Side-chain substitutions in a minibinder against a phage protein

The target is a phage protein with the sequence: MAAKTVTIESKDYVFNTLKEAQKYYDTIVKELYDAKLTLTTGQDLEDLKWIYTTYCNHTNYNVDRLKEFDIVGFKGISTVRQNGGQYIPTKCCAVIFSDGTEEEFFTDKAIKEIAIKQNPR

The starting design is a 70-residue minibinder: QYNFEEFLEEGSDEAVDFYYWIEHLLDEWKAGGRNPETLAAIRKEFQEEVNEFSEEERNFLRNWFPGELQ

Predicted complex (target, then binder):
Amino acid sequence: MAAKTVTIESKDYVFNTLKEAQKYYDTIVKELYDAKLTLTTGQDLEDLKWIYTTYCNHTNYNVDRLKEFDIVGFKGISTVRQNGGQYIPTKCCAVIFSDGTEEEFFTDKAIKEIAIKQNPR
Amino acid sequence: QYNFEEFLEEGSDEAVDFYYWIEHLLDEWKAGGRNPETLAAIRKEFQEEVNEFSEEERNFLRNWFPGELQ
Repeated sequence: MAAKTVTIESKDYVFNTLKEAQKYYDTIVKELYDAKLTLTTGQDLEDLKWIYTTYCNHTNYNVDRLKEFDIVGFKGISTVRQNGGQYIPTKCCAVIFSDGTEEEFFTDKAIKEIAIKQNPR
Repeated sequence: QYNFEEFLEEGSDEAVDFYYWIEHLLDEWKAGGRNPETLAAIRKEFQEEVNEFSEEERNFLRNWFPGELQ
């Protein structure tokens, strides 16, 4: 069976596999975390905005908030991911809205949901 | 034995794709009211496919997901 591809429309680019797409954006998030930077310009910003917005529309999550507020940036944060009875510290993205609020954003889950929609089983 | 980050980085593309597919099905199952027939179908798919992966991948998948899938 052919590998499941992931198209990132903002980038005009097709990743050959889900894992490659996830790794690309996870690397960006980890770099932002390590450097203590907020991403506010450039292609990486446009990609993360597209990923977040597409995920929200595909899953009907936060769609009203996207109507009221703009996404102004992304940063890396520490969080905890739950596994059964275990809490695993991890680095993830945070989306920053024009009202100054922030929210956890798991890029791997978002890209997975995009990939599932692009490649129906 | 893989931890979560090792599995995502070092696991095969097929195993990582399968992990996220099962996660997706379980999320839908929970949102849909936890229908036992739906869970049984997910369990069947999990059991049929998990054995195709390496020992390290199988161990991670069986330990990560609930025992109800076993």

The site combines target helices bearing Leu18, Lys19 and Gln22 and the stretch from Asp108 to Ile116, with the N-terminus and a strand-and-loop segment from Arg81 to Ile88. The binder's second helix lies against the helical part, while its first and fourth helices reach the strands. None of these binders has been made or assayed, and all structures and effects on binding are predictions. Each step makes one substitution in the parent, the best design so far.

Step 1 is D17E, in the second helix, where the binder's Asp17 forms salt bridges with target Lys4 and Arg121. The variant ranks better and becomes the parent. Glu17 gives up those bridges and rests against target Lys4 and Leu18. Its extra methylene probably lets it reach nonpolar surface while keeping a negative charge near a basic part of the target.

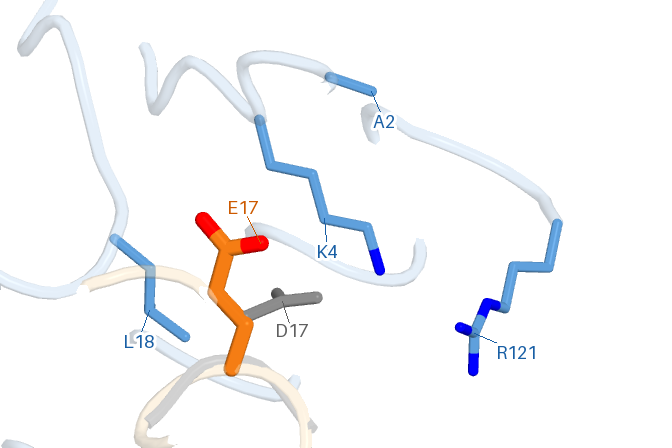
D17E is shown near target Lys4, Leu18 and Arg121, with the old side chain in gray, the new one in orange and target residues in blue. Throughout, dashed lines are the polar contacts of just the one model drawn; the text goes by what most predictions agree on, which may be fewer bonds.

Step 2, P66A, replaces a proline in the binder's fourth helix that only grazes target Gly84. The substitution is predicted to improve binding and is kept. Ala66 has no lasting contact with the target, but the whole binder shifts. Its Phe4 moves from target Arg81 to Asn83, its Tyr20 trades a hydrogen bond to target Asp108 for one to Gln22, and its Asp27 gains a salt bridge to target Lys109. Alanine suits a helix better than proline does, so the benefit may arise indirectly, through the backbone.

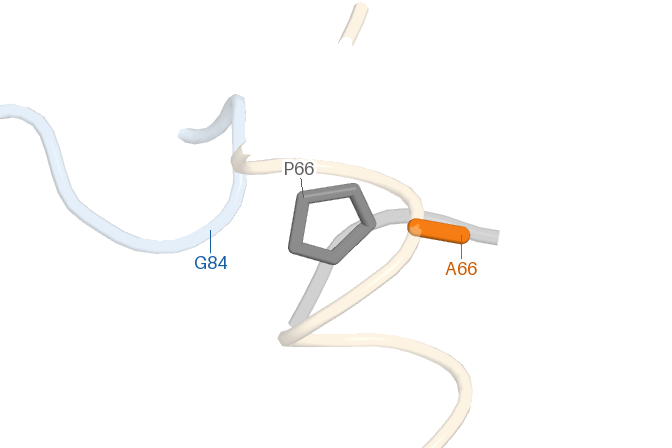
The P66A substitution appears beside target Gly84.

In step 3, Y19E removes a second-helix tyrosine that hydrogen bonds to target Asn83. This design ranks far worse, and the parent stands. The variant cannot be placed reliably on the target. Glutamate can accept hydrogen bonds, but it may be too short to replace this one, and it adds charge to an already acidic helix.

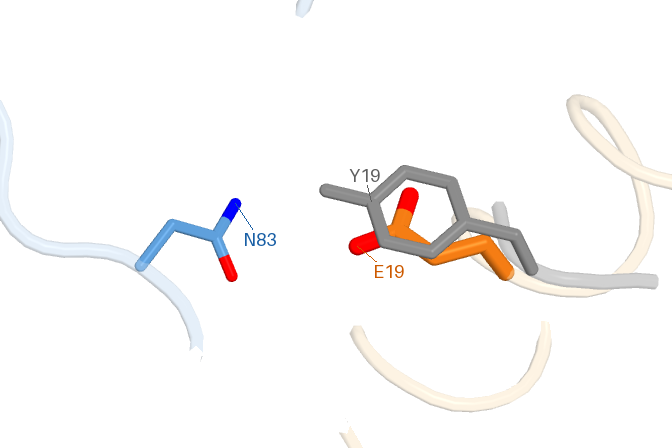
Y19E is shown with target Asn83.

Step 4 tries D13Y near the start of the second helix, where Asp13 makes only glancing contact with target Lys19. The ranking hardly moves, so the substitution is not kept. Tyr13 lies against target Met1, Ala2 and Ala3 and hydrogen bonds to the backbone of Ala3 and Lys4. Chain ends are often mobile, which may be why these added contacts bring no clear benefit.

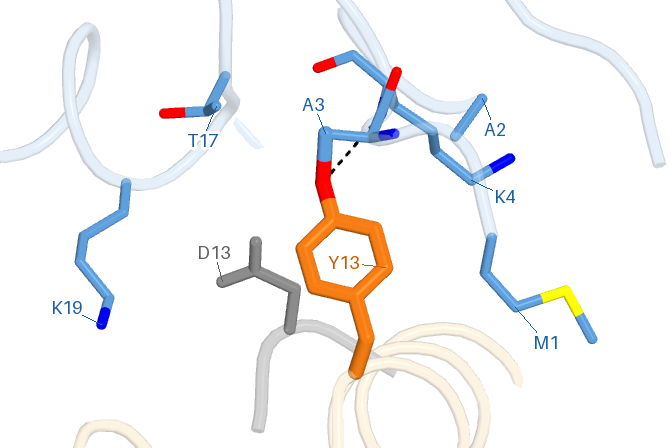
D13Y is shown among target residues Met1 to Lys4, Thr17 and Lys19.

Step 5 changes the same lightly engaged aspartate to glutamine, D13Q. Predicted binding improves, making this the new parent. Gln13 settles against target Thr17. Elsewhere, the binder's Tyr20 returns its hydrogen bond from target Gln22 to Asp108, its Glu23 meets target Lys109, and its Trp64 loses a hydrogen bond to target Asn83. A polar side chain plausibly suits the neighboring threonine, though with so many contacts changing, the source of the gain is uncertain.

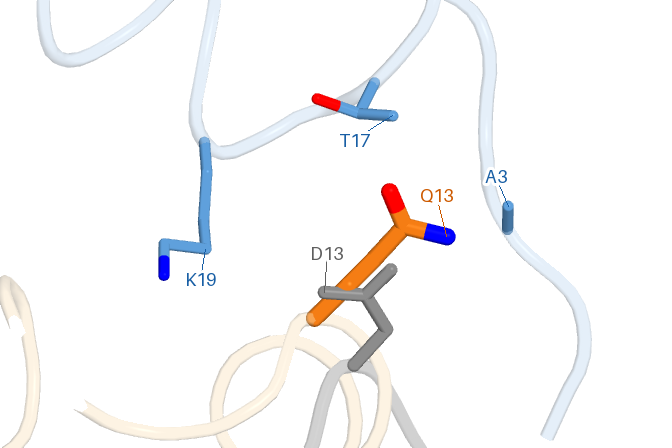
D13Q appears with target Ala3, Thr17 and Lys19.

Step 6 is E17M. In the current parent, Glu17 brushes target Leu18 and the N-terminal residues Met1 to Lys4. The variant ranks far worse and is set aside. No dependable bound arrangement emerges for it. Methionine offers similar reach without the carboxylate, which suggests that length alone is insufficient here.

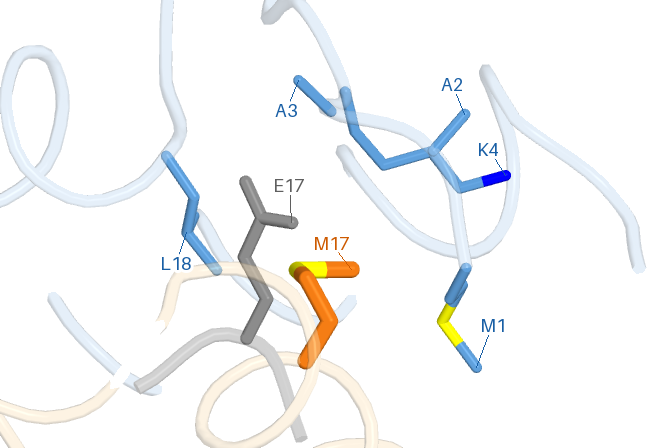
E17M is shown beside target Met1 to Lys4 and Leu18.

Step 7, D27Q, alters a second-helix aspartate that forms salt bridges with target Lys109 and Lys112 but also sits near the like charge of target Glu113. The change is predicted to impair binding severely and is dropped. The variant's position on the target is uncertain. A neutral amide would remove both the repulsion and the attraction, and the attraction to the lysines seems to matter more.

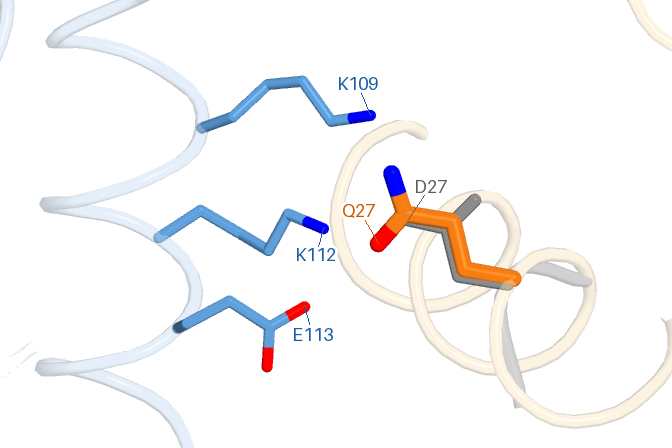
The D27Q variant is laid onto the parent's pose near target Lys109, Lys112 and Glu113.

Step 8 makes W64F in the fourth helix, where Trp64 rests on target Asn83 and Gly84. It ranks far worse, so tryptophan stays. Phe64 contacts target Asn83 and Ile88, but the binder's Phe4 loses touch with Asn83, and its Glu68 loses a hydrogen bond to the backbone of target Gly84. The larger indole may hold this loop where other binder residues can engage it.

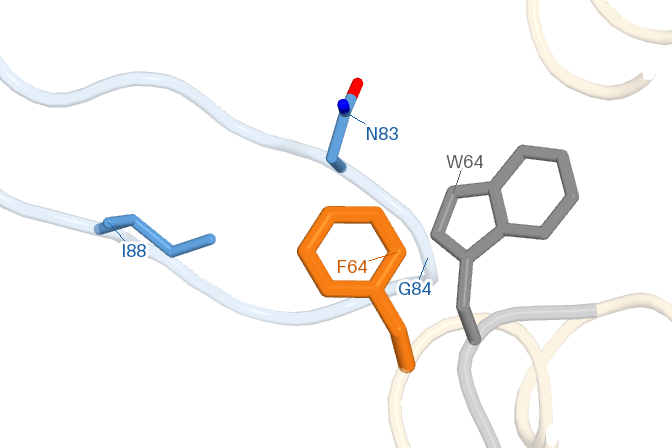
W64F is shown against target Asn83, Gly84 and Ile88.

Step 9 is Y20H. The binder's Tyr20, midway along the second helix, nestles among target Leu18, Gln22, Asp108 and Lys112 and hydrogen bonds to Asp108. With histidine the design ranks far worse and is discarded. No trustworthy complex is predicted. The smaller ring probably can neither fill the space between these target helices nor reach as far as the tyrosine hydroxyl.

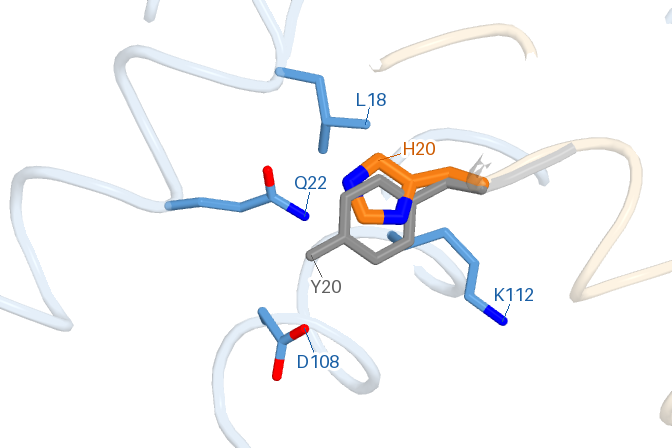
The Y20H variant is superimposed on the parent's pose among target Leu18, Gln22, Asp108 and Lys112.

Step 10, E17D, restores the original residue where the binder's Glu17 lightly contacts the target's N-terminus and Leu18. The reversal ranks worse, and glutamate is retained. Asp17 only skims target Met1. Although the binder's Trp64 regains its hydrogen bond to target Asn83, its Phe4, Gln13 and Val16 lose contact with target Ile88, Thr17 and Lys19, respectively. Together with steps 1 and 6, this suggests that the position needs both length and an acidic tip.

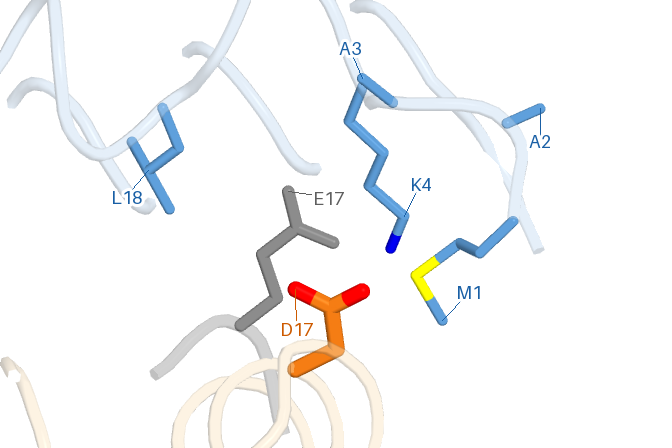
E17D appears near target Met1 to Lys4 and Leu18.

In step 11, H24F replaces a second-helix histidine that lies against target Glu113 and Ile116 and hydrogen bonds to Glu113. Predicted binding is greatly impaired, and the parent is unchanged. The variant has no well-defined placement. Phenylalanine keeps an aromatic ring but lacks a donor nitrogen, so it would probably leave the target carboxylate without its partner.

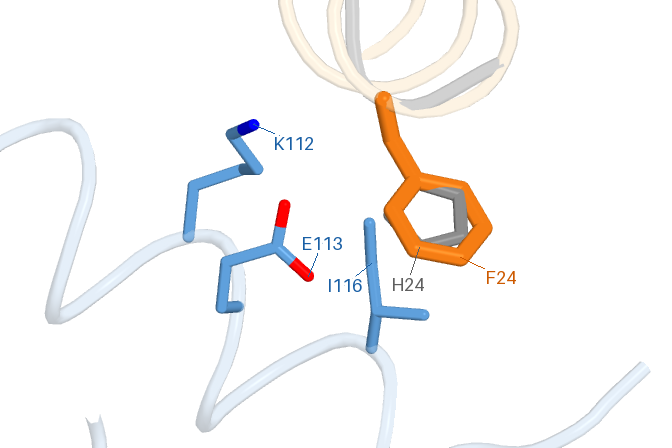
The H24F variant is laid onto the parent's pose beside target Lys112, Glu113 and Ile116.

Step 12, W64N, returns to the binder tryptophan that covers target Asn83 and Gly84. This variant ranks worse and is not carried forward. Asn64 hydrogen bonds to target Asn83, but the binder's Glu68 loses both its packing and its hydrogen bond at target Gly84, and its Val16 leaves target Lys19. The new polar contact may explain why asparagine costs less than phenylalanine. Both replacements break the bond to Gly84, consistent with a supporting role for tryptophan.

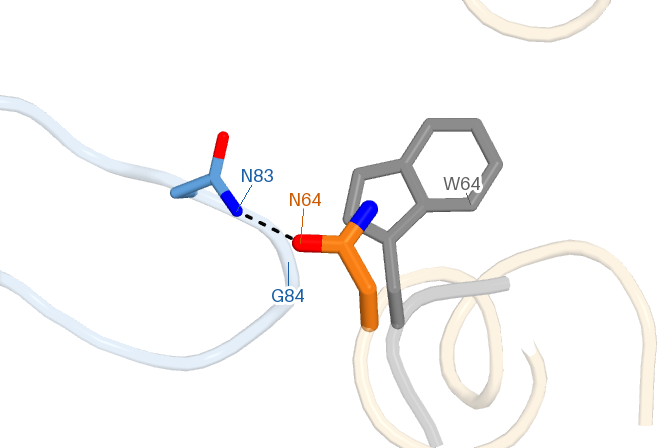
W64N is shown with target Asn83 and Gly84.

Step 13 makes E9Q in the first helix, where Glu9 has a backbone hydrogen bond to target Lys19 and a salt bridge to target Lys23. Predicted binding is essentially unchanged, and the parent is kept. Gln9 preserves the backbone bond and loses the bridge. That ion pair evidently contributes little, as is common when water competes for the charges.

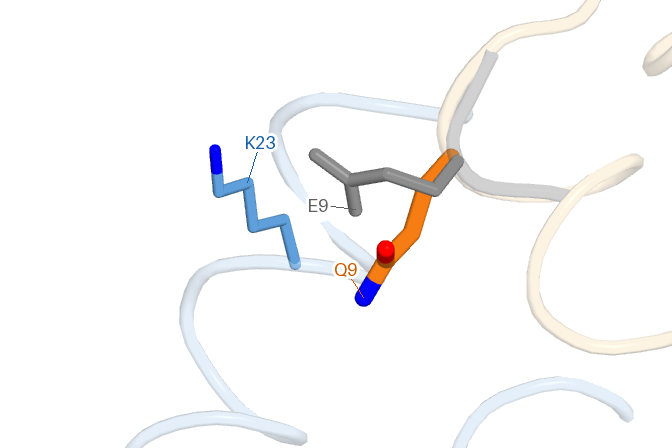
E9Q appears beside target Lys23.

Step 14, E28Q, neutralizes a second-helix glutamate that has no persistent contact with the target. The design ranks better and becomes the parent. Gln28 does not engage the target either, so contacts do not explain the gain. One possibility is reduced repulsion within the acidic binder.

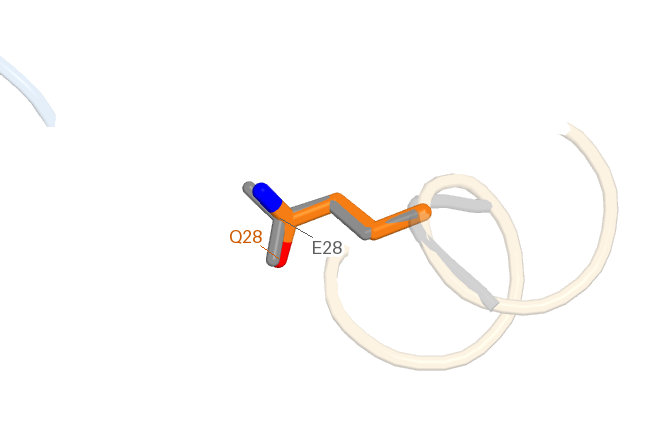
E28Q is shown with no target residue close enough to be drawn.

Step 15 is Q13L, at the binder glutamine that leans on target Thr17. Leucine ranks far worse and is rejected. It makes only faint contact with target Met1. The binder's Phe4 loses target Arg81 and Ile88, and its Glu9 loses the bridge to target Lys23, while its Tyr20 and Trp64 gain hydrogen bonds to target Gln22 and Asn83, respectively. Unlike aspartate, tyrosine and glutamine, leucine has no polar side-chain group, and this lack may change how the binder sits.

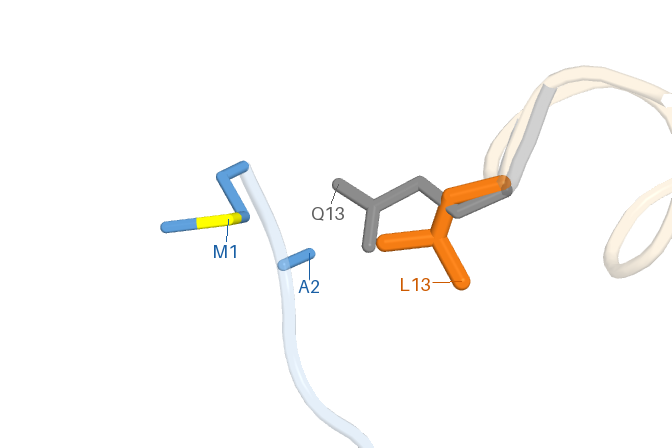
Q13L is shown near target Met1 and Ala2, with the parent laid onto the variant's pose.

Step 16, Q13D, puts the starting aspartate back at this contact with target Thr17. The two designs rank about equally, and glutamine stays. Asp13 now rests on Thr17 as well. The advantage of glutamine in step 5 therefore appears to depend on the surrounding sequence, which now includes Gln28, or to be less firm than that one comparison implied.

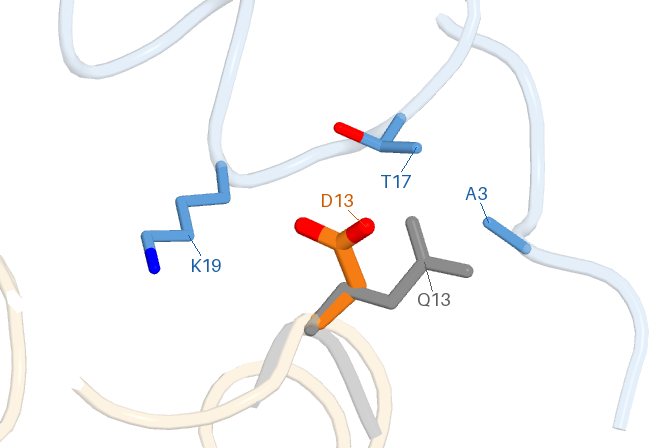
Q13D appears with target Ala3, Thr17 and Lys19.

Step 17, Y20I, replaces the binder tyrosine that sits among target Leu18, Gln22, Asp108 and Lys112 and hydrogen bonds to Asp108. The substitution is predicted to impair binding sharply and is not kept. The variant finds no convincing position on the target. Isoleucine is hydrophobic but short and branched, with neither ring nor hydroxyl. Since histidine also fares poorly, the site seems to favor tyrosine's combination of size, flat surface and polar tip.

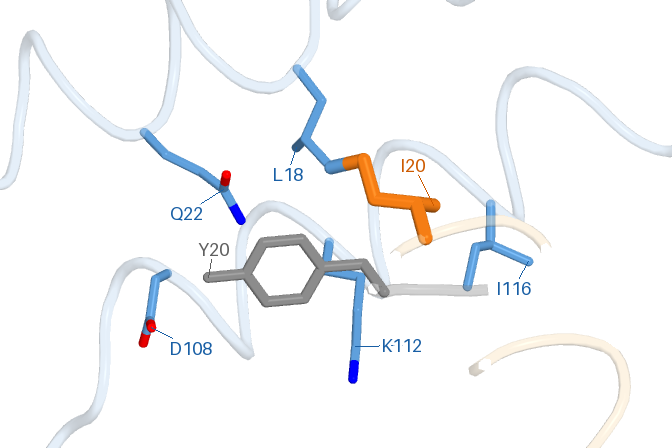
The Y20I variant is superimposed on the parent's pose among target Leu18, Gln22, Asp108, Lys112 and Ile116.

The best design carries D13Q, D17E, E28Q and P66A. It ranks far better than the starting design, and its interface is predicted with confidence.

Its sequence is: QYNFEEFLEEGSQEAVEFYYWIEHLLDQWKAGGRNPETLAAIRKEFQEEVNEFSEEERNFLRNWFAGELQ

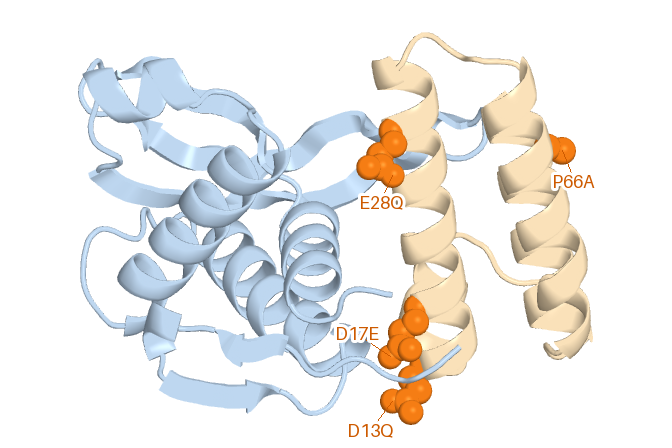
The final complex is shown with the target in pale blue, the binder in pale orange and the side chains that differ from the start as orange spheres.

For this target, the predictions favor a binder whose second helix presents rings that can also hydrogen bond: Tyr20 to target Asp108, His24 to target Glu113, and Tyr19 to target Asn83. They favor acidic residues on either side of these rings, with Asp27 facing target Lys112 and the longer Glu17 reaching target Leu18 and the backbone of Lys4. At the target's Asn83 and Gly84, the preferred partner is the bulky Trp64, accompanied by the binder's Glu68. The binder's Phe4, Trp21 and Glu23 also lie in the modelled interface, though no step tests them.

There is more latitude at binder position 9, where the charge is dispensable, and at position 13, where each side chain tried that bears a polar group is tolerated. Away from direct contact, the predictions prefer alanine to proline at 66 and glutamine to glutamate at 28. They argue against shrinking or removing the rings at binder positions 19, 20 and 64, neutralizing position 27, and placing purely nonpolar side chains at 13, 17 or 24.